# Shaping a minibinder against a DUF1284 protein

The target is a DUF1284 domain-containing protein from Bacillales, or possibly one domain of it: MQRILRGHHILCVHGFQGMGYSPEFVKNMTEIVEEIRNNQMNFPIQVISGLDDVCDKCPNKGDGFCKAFDDHVKELDQRIMEHIGLTHGDLFDKAKLLRLTAEKVEPDDLDVLCAGCSWLSYGVCKEGIKKLKKEYKEKASQEEEQS

The starting design is an 86-residue minibinder: PKGMSVFEMIDELERLIDKAEETGDKDDLKEFMREAYEAMPDNPFLREFHGMNLGNLYNENYSKEEMEILYRSMKTHLKLYRKANQ

The site spans two stretches of the target, Gln17 to Lys27 and Ser118 to Glu127, each part loop and part helix. The binder meets them with helices 3 and 4 and the connecting loop. All structures and binding effects here are computed estimates that only experiments could confirm.

Each round is compared with the template, the best design so far, beginning with the starting design.

## 1. S73T

In helix 4, binder Ser73 hydrogen-bonds to the backbone of target Gly20. What does S73T do by adding a methyl group?

The edit is expected to hurt. Thr73 bonds to the target's Gly18 backbone instead and touches its Met19, while binder Glu48 loses contact with target Trp119. The branched side chain may fit less well against this loop.

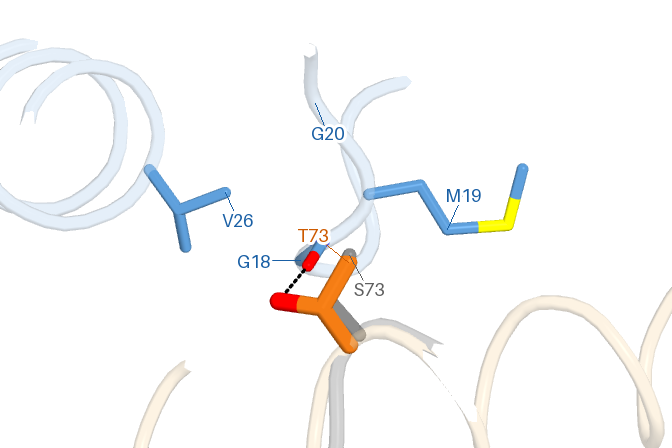
S73T near target Gly18, Met19 and Gly20, with the old side chain gray, the new one orange and target residues blue. Throughout, dashed lines are the polar contacts of just the one model drawn; the text follows the consensus of the predictions, so the two can differ.

## 2. N56E, S73W and Y81I

Binder Asn56, in helix 3, hydrogen-bonds to the target's Tyr21 backbone and touches its Ser22. Binder Ser73 bonds to target Gly20, and binder Tyr81 rests on target Tyr122. How do N56E, S73W and Y81I fare together?

They are expected to hurt badly. No reliable bound arrangement emerges, so there are no new contacts to interpret, and no single edit can be blamed.

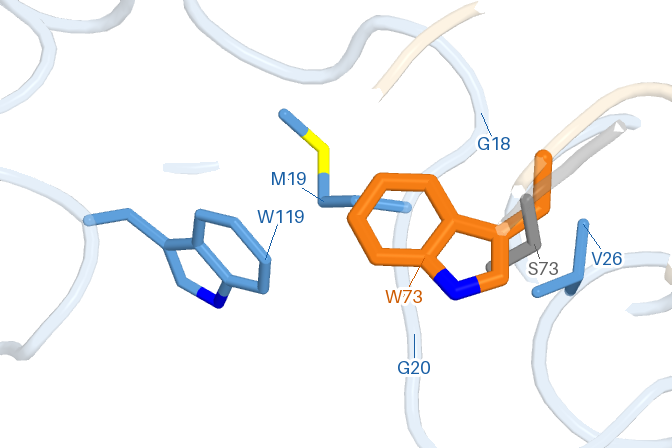
S73W near target Gly18, Met19, Gly20, Val26 and Trp119.

## 3. T76S

Binder Thr76, in helix 4, lies against target Met19. What follows when T76S removes its methyl group?

A large loss of affinity is expected. Ser76 still reaches the methionine, but binder Glu48 parts from target Trp119. The methyl may supply useful nonpolar packing, though the contacts hardly explain so large an effect.

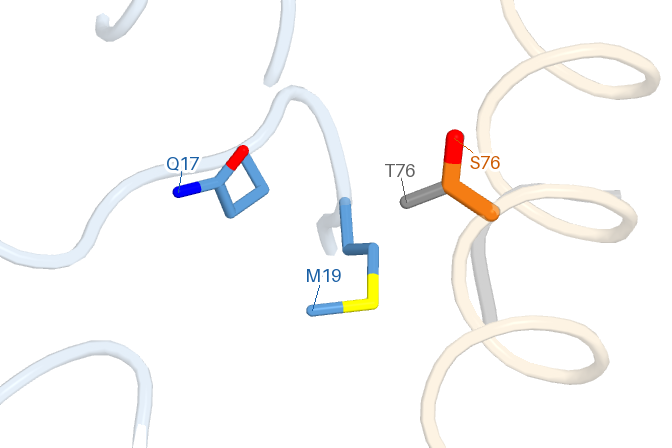
T76S near target Gln17 and Met19.

## 4. Y62A

From the loop, binder Tyr62 covers target Pro23 and Glu24 and hydrogen-bonds to the latter. How does trimming it with Y62A affect binding?

This is expected to hurt. Ala62 makes no lasting contact with the target. A new salt bridge between binder Glu65 and target Lys27 apparently cannot make up for the missing side chain.

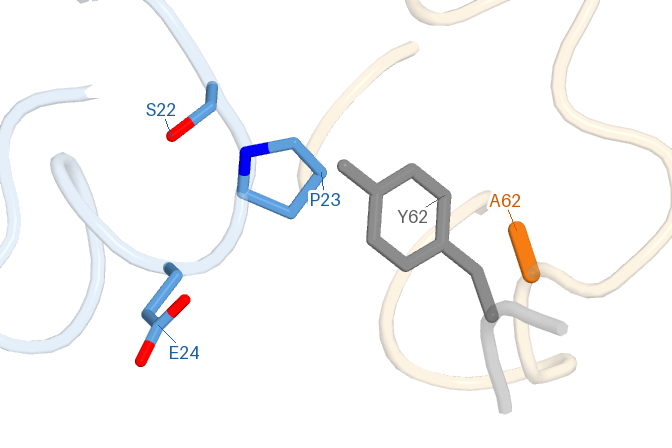
Y62A near target Ser22, Pro23 and Glu24.

## 5. S73Q

S73Q puts a longer polar side chain where binder Ser73 bonds to the target's Gly20 backbone. What is the effect?

It is expected to hurt severely. Gln73 keeps that bond and touches target Met19, but binder Glu48 loses target Trp119 and binder Tyr62 loses target Glu24. The extra length probably shifts how the binder sits, so preserving the hydrogen bond is not enough.

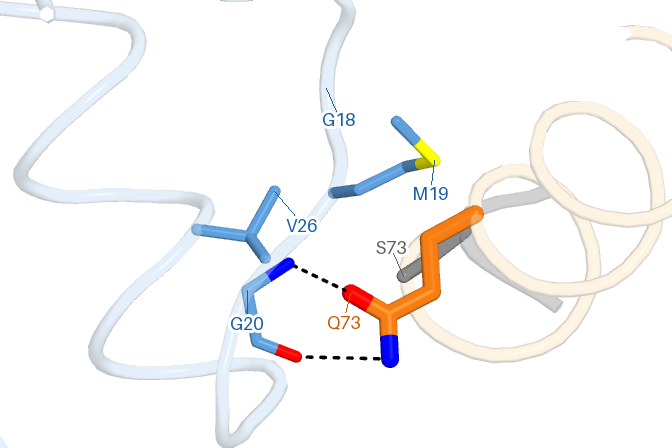
S73Q near target Gly18, Met19, Gly20 and Val26.

## 6. K83R

Binder Lys83, near the end of helix 4, has no consistent contact with the target. What comes of K83R, which keeps the positive charge?

The edit is expected to help, and it joins the template. Arg83 hydrogen-bonds to the target's Tyr122 backbone and forms a salt bridge with its Glu127. Arginine's broad guanidinium group can probably serve both partners more readily than lysine's single amino group.

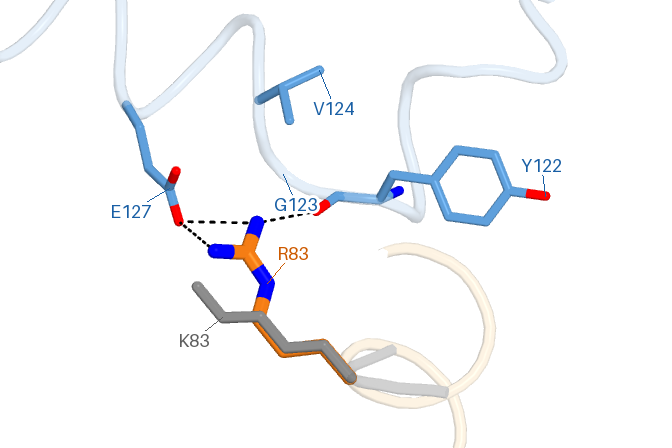
K83R near target Tyr122, Gly123, Val124 and Glu127.

## 7. Y62F

Binder Tyr62 contacts target Pro23 and hydrogen-bonds to target Glu24. What happens when Y62F removes its hydroxyl?

Binding is expected to stay about the same, and the template keeps tyrosine. Phe62 stays on the proline but lets go of the glutamate, while binder Glu48 gains a hydrogen bond to target Ser118. Taken with Y62A, this suggests that the ring matters more than the hydroxyl.

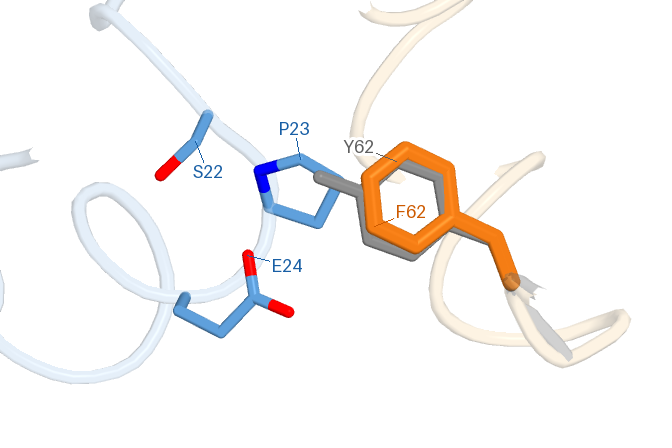
Y62F near target Ser22, Pro23 and Glu24.

## 8. S73T with Arg83 present

Binder Ser73 still bonds to the target's Gly20 backbone. How does S73T perform on the updated template?

Once again it is expected to hurt. Thr73 switches to the target's Gly18 backbone and touches its Met19. Binder Glu48 and Glu65 gain polar contacts with target Tyr122 and Lys27, respectively, but binder Tyr62 loses target Glu24. The local change repeats while the distant ones differ, pointing to a poor fit at position 73 itself.

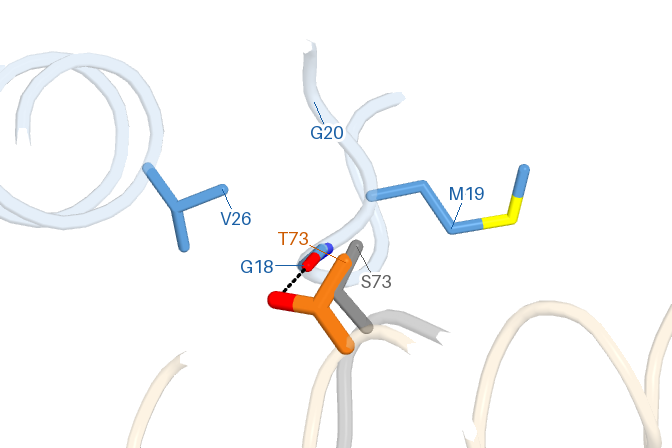
S73T near target Gly18, Met19, Gly20 and Val26.

## 9. R34E

Binder Arg34 sits in helix 2, away from the target. What does reversing its charge with R34E do?

The reversal is expected to help and is carried forward. Glu34 makes no contact either, but binder Glu48 now hydrogen-bonds to target Ser118 and Trp119, and binder Glu66 no longer sits close to the like-charged target Glu24. The benefit seems indirect, and the contacts do not reveal its cause.

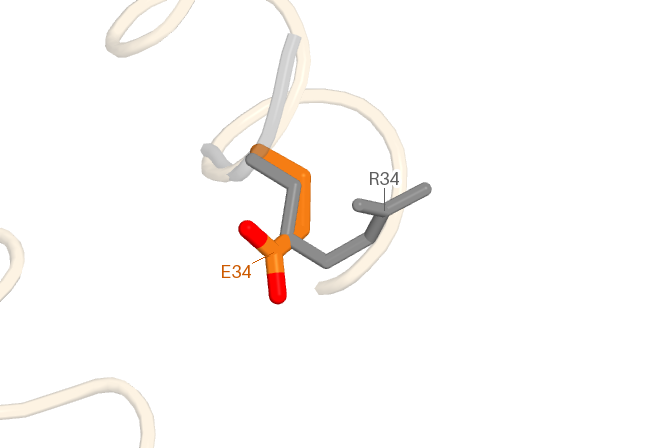
R34E, with no target residue close enough to draw.

## 10. R83S

Binder Arg83 engages the target's Tyr122 backbone and Glu127. How does R83S, with its short neutral side chain, compare?

Weaker binding is expected. Ser83 holds neither partner, and binder Glu48 loses its hydrogen bond to target Trp119. Since lysine also made no lasting contact here, the position seems to reward arginine's combination of reach, charge and hydrogen-bonding geometry.

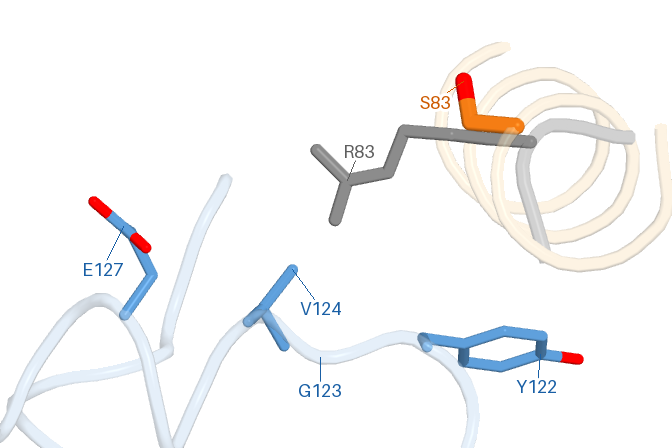
R83S near target Tyr122, Gly123, Val124 and Glu127.

## 11. L54M, Y58K and E66D

Binder Leu54 and Tyr58, in helix 3, have no persistent target contacts. Binder Glu66, in helix 4, touches target Pro23 and now forms a salt bridge with target Lys27. What do L54M, Y58K and E66D do together?

The combination is expected to help, so all three enter the template. Met54 and Lys58 stay off the target, and the shorter Asp66 keeps the same partners. The contacts do not explain the gain, and no edit can be credited alone.

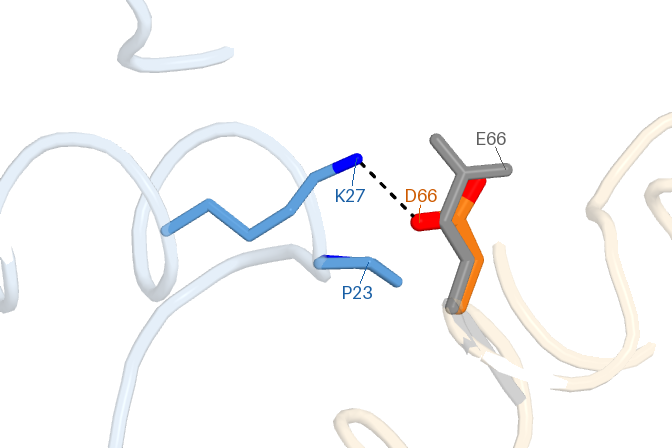
E66D near target Pro23 and Lys27.

## 12. M52H

In helix 3, binder Met52 nestles against target Gly20, Tyr21 and Trp119. How does the polar ring introduced by M52H fare there?

It is expected to hurt greatly. His52 keeps the aromatic neighbors but loses the glycine, and binder Glu48 comes away from target Trp119. A flexible, nonpolar methionine probably follows this surface better than a rigid ring.

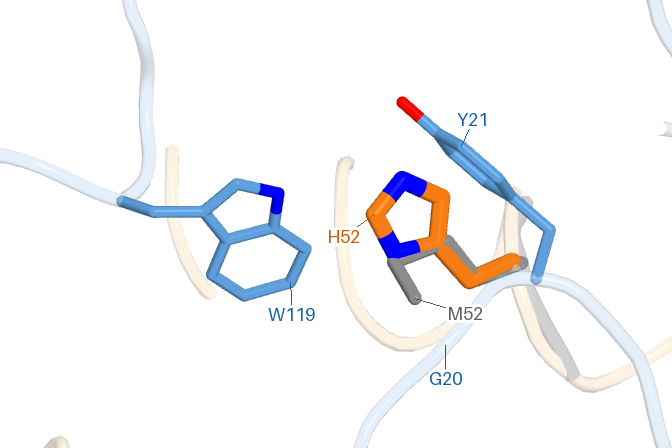
M52H near target Gly20, Tyr21 and Trp119.

## 13. A84I

Binder Ala84, at the end of helix 4, touches target Tyr122. What does the added nonpolar bulk of A84I bring?

The change is expected to hurt. Ile84 also reaches target Ser121, and binder His77 gains contact with target Trp119. However, binder Tyr81 leaves target Tyr122, and binder Glu48 loses its bond to target Trp119. Isoleucine may crowd the packing around the target tyrosine.

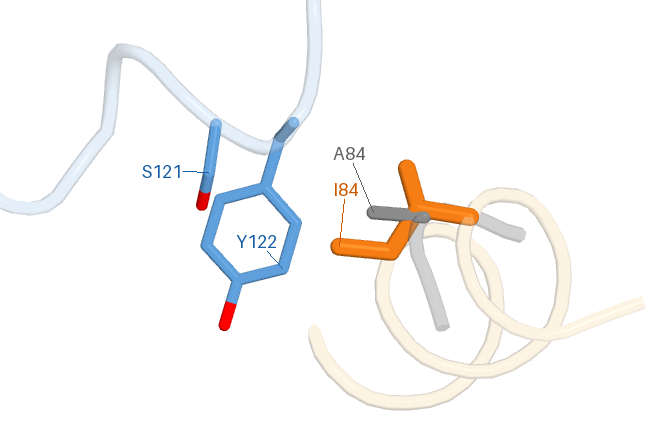
A84I near target Ser121 and Tyr122.

## 14. M52F, Y62Q and Y81R

Binder Met52 contacts target Gly20, Tyr21 and Trp119. Binder Tyr62 covers target Pro23 and Glu24, and binder Tyr81 meets target Tyr122. What is the joint effect of M52F, Y62Q and Y81R?

Together they are expected to hurt substantially. Phe52 loses the glycine, Gln62 keeps only the proline, and Arg81 stays on the tyrosine. Binder Glu48 loses target Ser118 and Trp119. The pattern resembles M52H, hinting that rings suit position 52 poorly, but the edits cannot be separated.

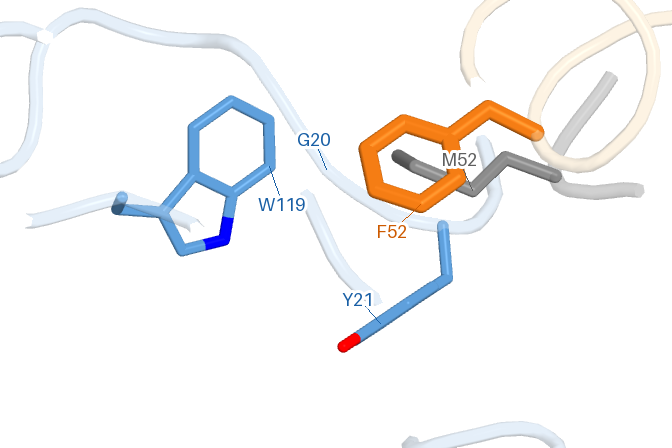
M52F near target Gly20, Tyr21 and Trp119.

## 15. N56Y

Binder Asn56 hydrogen-bonds to the target's Tyr21 backbone and touches its Ser22. What results from placing an aromatic ring there with N56Y?

Binding is expected to suffer heavily. Tyr56 spreads over target Tyr21, Ser22 and Pro23 without the backbone bond. Binder Met52 loses target Gly20 and Tyr21, and binder Glu48 loses its bond to target Trp119. The ring probably displaces its neighbors as well as removing a well-placed amide.

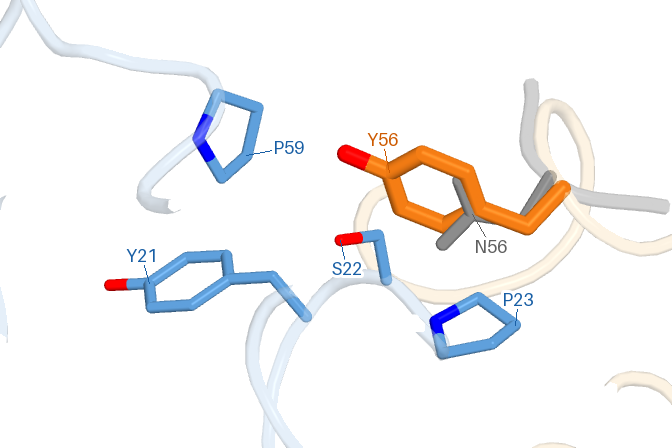
N56Y near target Tyr21, Ser22 and Pro23.

## 16. I69W, S73I and L80R

Along helix 4, binder Ile69 meets target Pro23, Val26 and Lys27. Binder Ser73 bonds to target Gly20, and binder Leu80 lies against target Tyr122 and Val124. How does the design respond to I69W, S73I and L80R?

The set is expected to hurt severely, and the binder's placement becomes too uncertain to assign contacts. Added bulk and a charge on a nonpolar patch are plausible causes, but their shares are unknown.

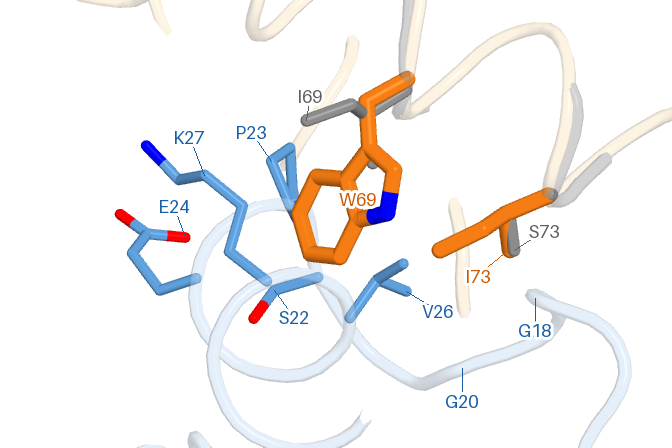
I69W and S73I, laid onto the earlier design's pose, near target Gly20, Pro23, Val26 and Lys27.

## 17. N56K, L70G and S73T

Binder Asn56 and Ser73 bond to the target backbone at Tyr21 and Gly20, respectively, while binder Leu70, in helix 4, only grazes target Pro23. What do N56K, L70G and S73T do in combination?

They are expected to hurt badly, leaving no dependable model of the complex. S73T is unfavorable alone; replacing the asparagine and putting glycine in a helix may add to the cost.

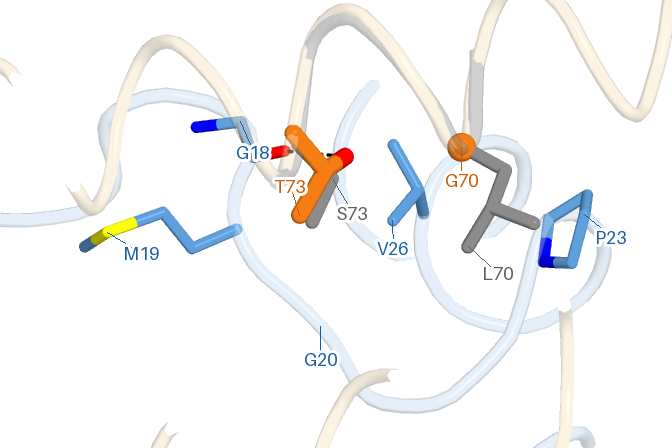
S73T and L70G near target Gly18, Met19, Gly20, Pro23 and Val26.

## 18. S73W

Binder Ser73 has its hydrogen bond to the target's Gly20 backbone. What does S73W do on its own?

It is expected to hurt. Trp73 gives up that bond and covers target Met19 through Pro23, plus Val26. Binder His77 gains contact with target Trp119, but binder Glu48 loses it, and binder Met52 loses target Gly20. The broad new contact seems to come at the expense of helix 3's fit.

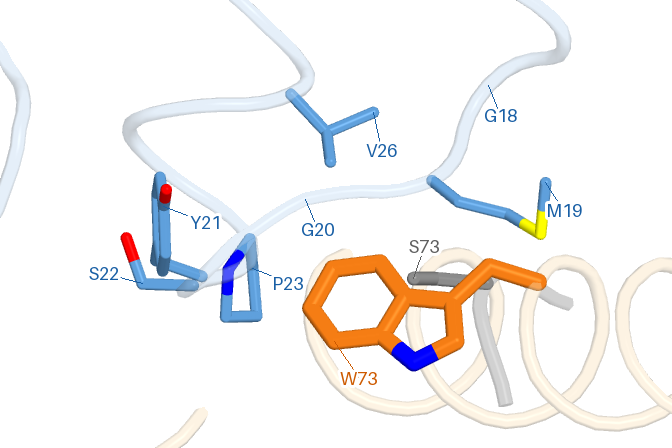
S73W near target Gly18 through Pro23 and Val26.

## The resulting design

The best design is the template from round 11, carrying R34E, L54M, Y58K, E66D and K83R: PKGMSVFEMIDELERLIDKAEETGDKDDLKEFMEEAYEAMPDNPFLREFHGMNMGNLKNENYSKEDMEILYRSMKTHLKLYRRANQ

It is expected to bind far better than the starting design, and its interface is predicted with confidence.

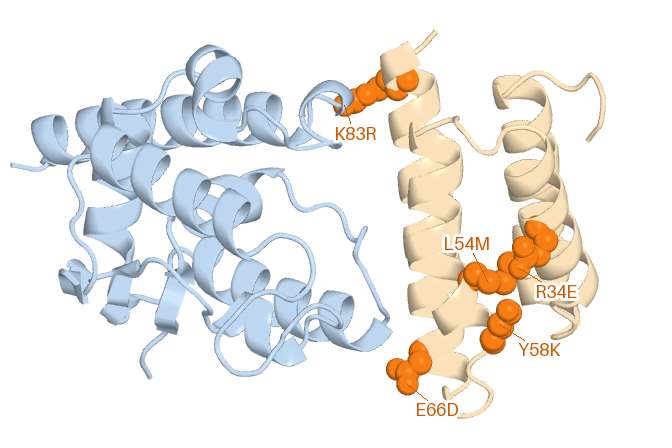
The final complex, with the target pale blue, the binder pale orange and side chains that differ from the start as orange spheres.

## What this target wants

Along the target's Met19 to Tyr21 loop, the predictions favor a close fit: flexible methionine at binder position 52, asparagine at 56 and serine at 73 for backbone hydrogen bonds, and threonine at 76 against target Met19. They also favor an aromatic ring at binder position 62 over target Pro23, arginine at 83 for the target's Tyr122 backbone and Glu127, and a small alanine at 84.

Binder Glu48 bonds to target Ser118 and Trp119, and its hold on the tryptophan weakens in many unfavorable variants. Binder Asp66 pairs with target Lys27, while binder Ile69, His77, Leu80 and Tyr81 complete the packing, though none of these is tested alone. Binder Glu34 is favored despite lying outside the interface.

The predictions argue against rings at binder positions 52 and 56, extra bulk at 73 and 84, and trimming 62, 76 or 83 to alanine or serine. They favor new contacts that leave the existing fit intact.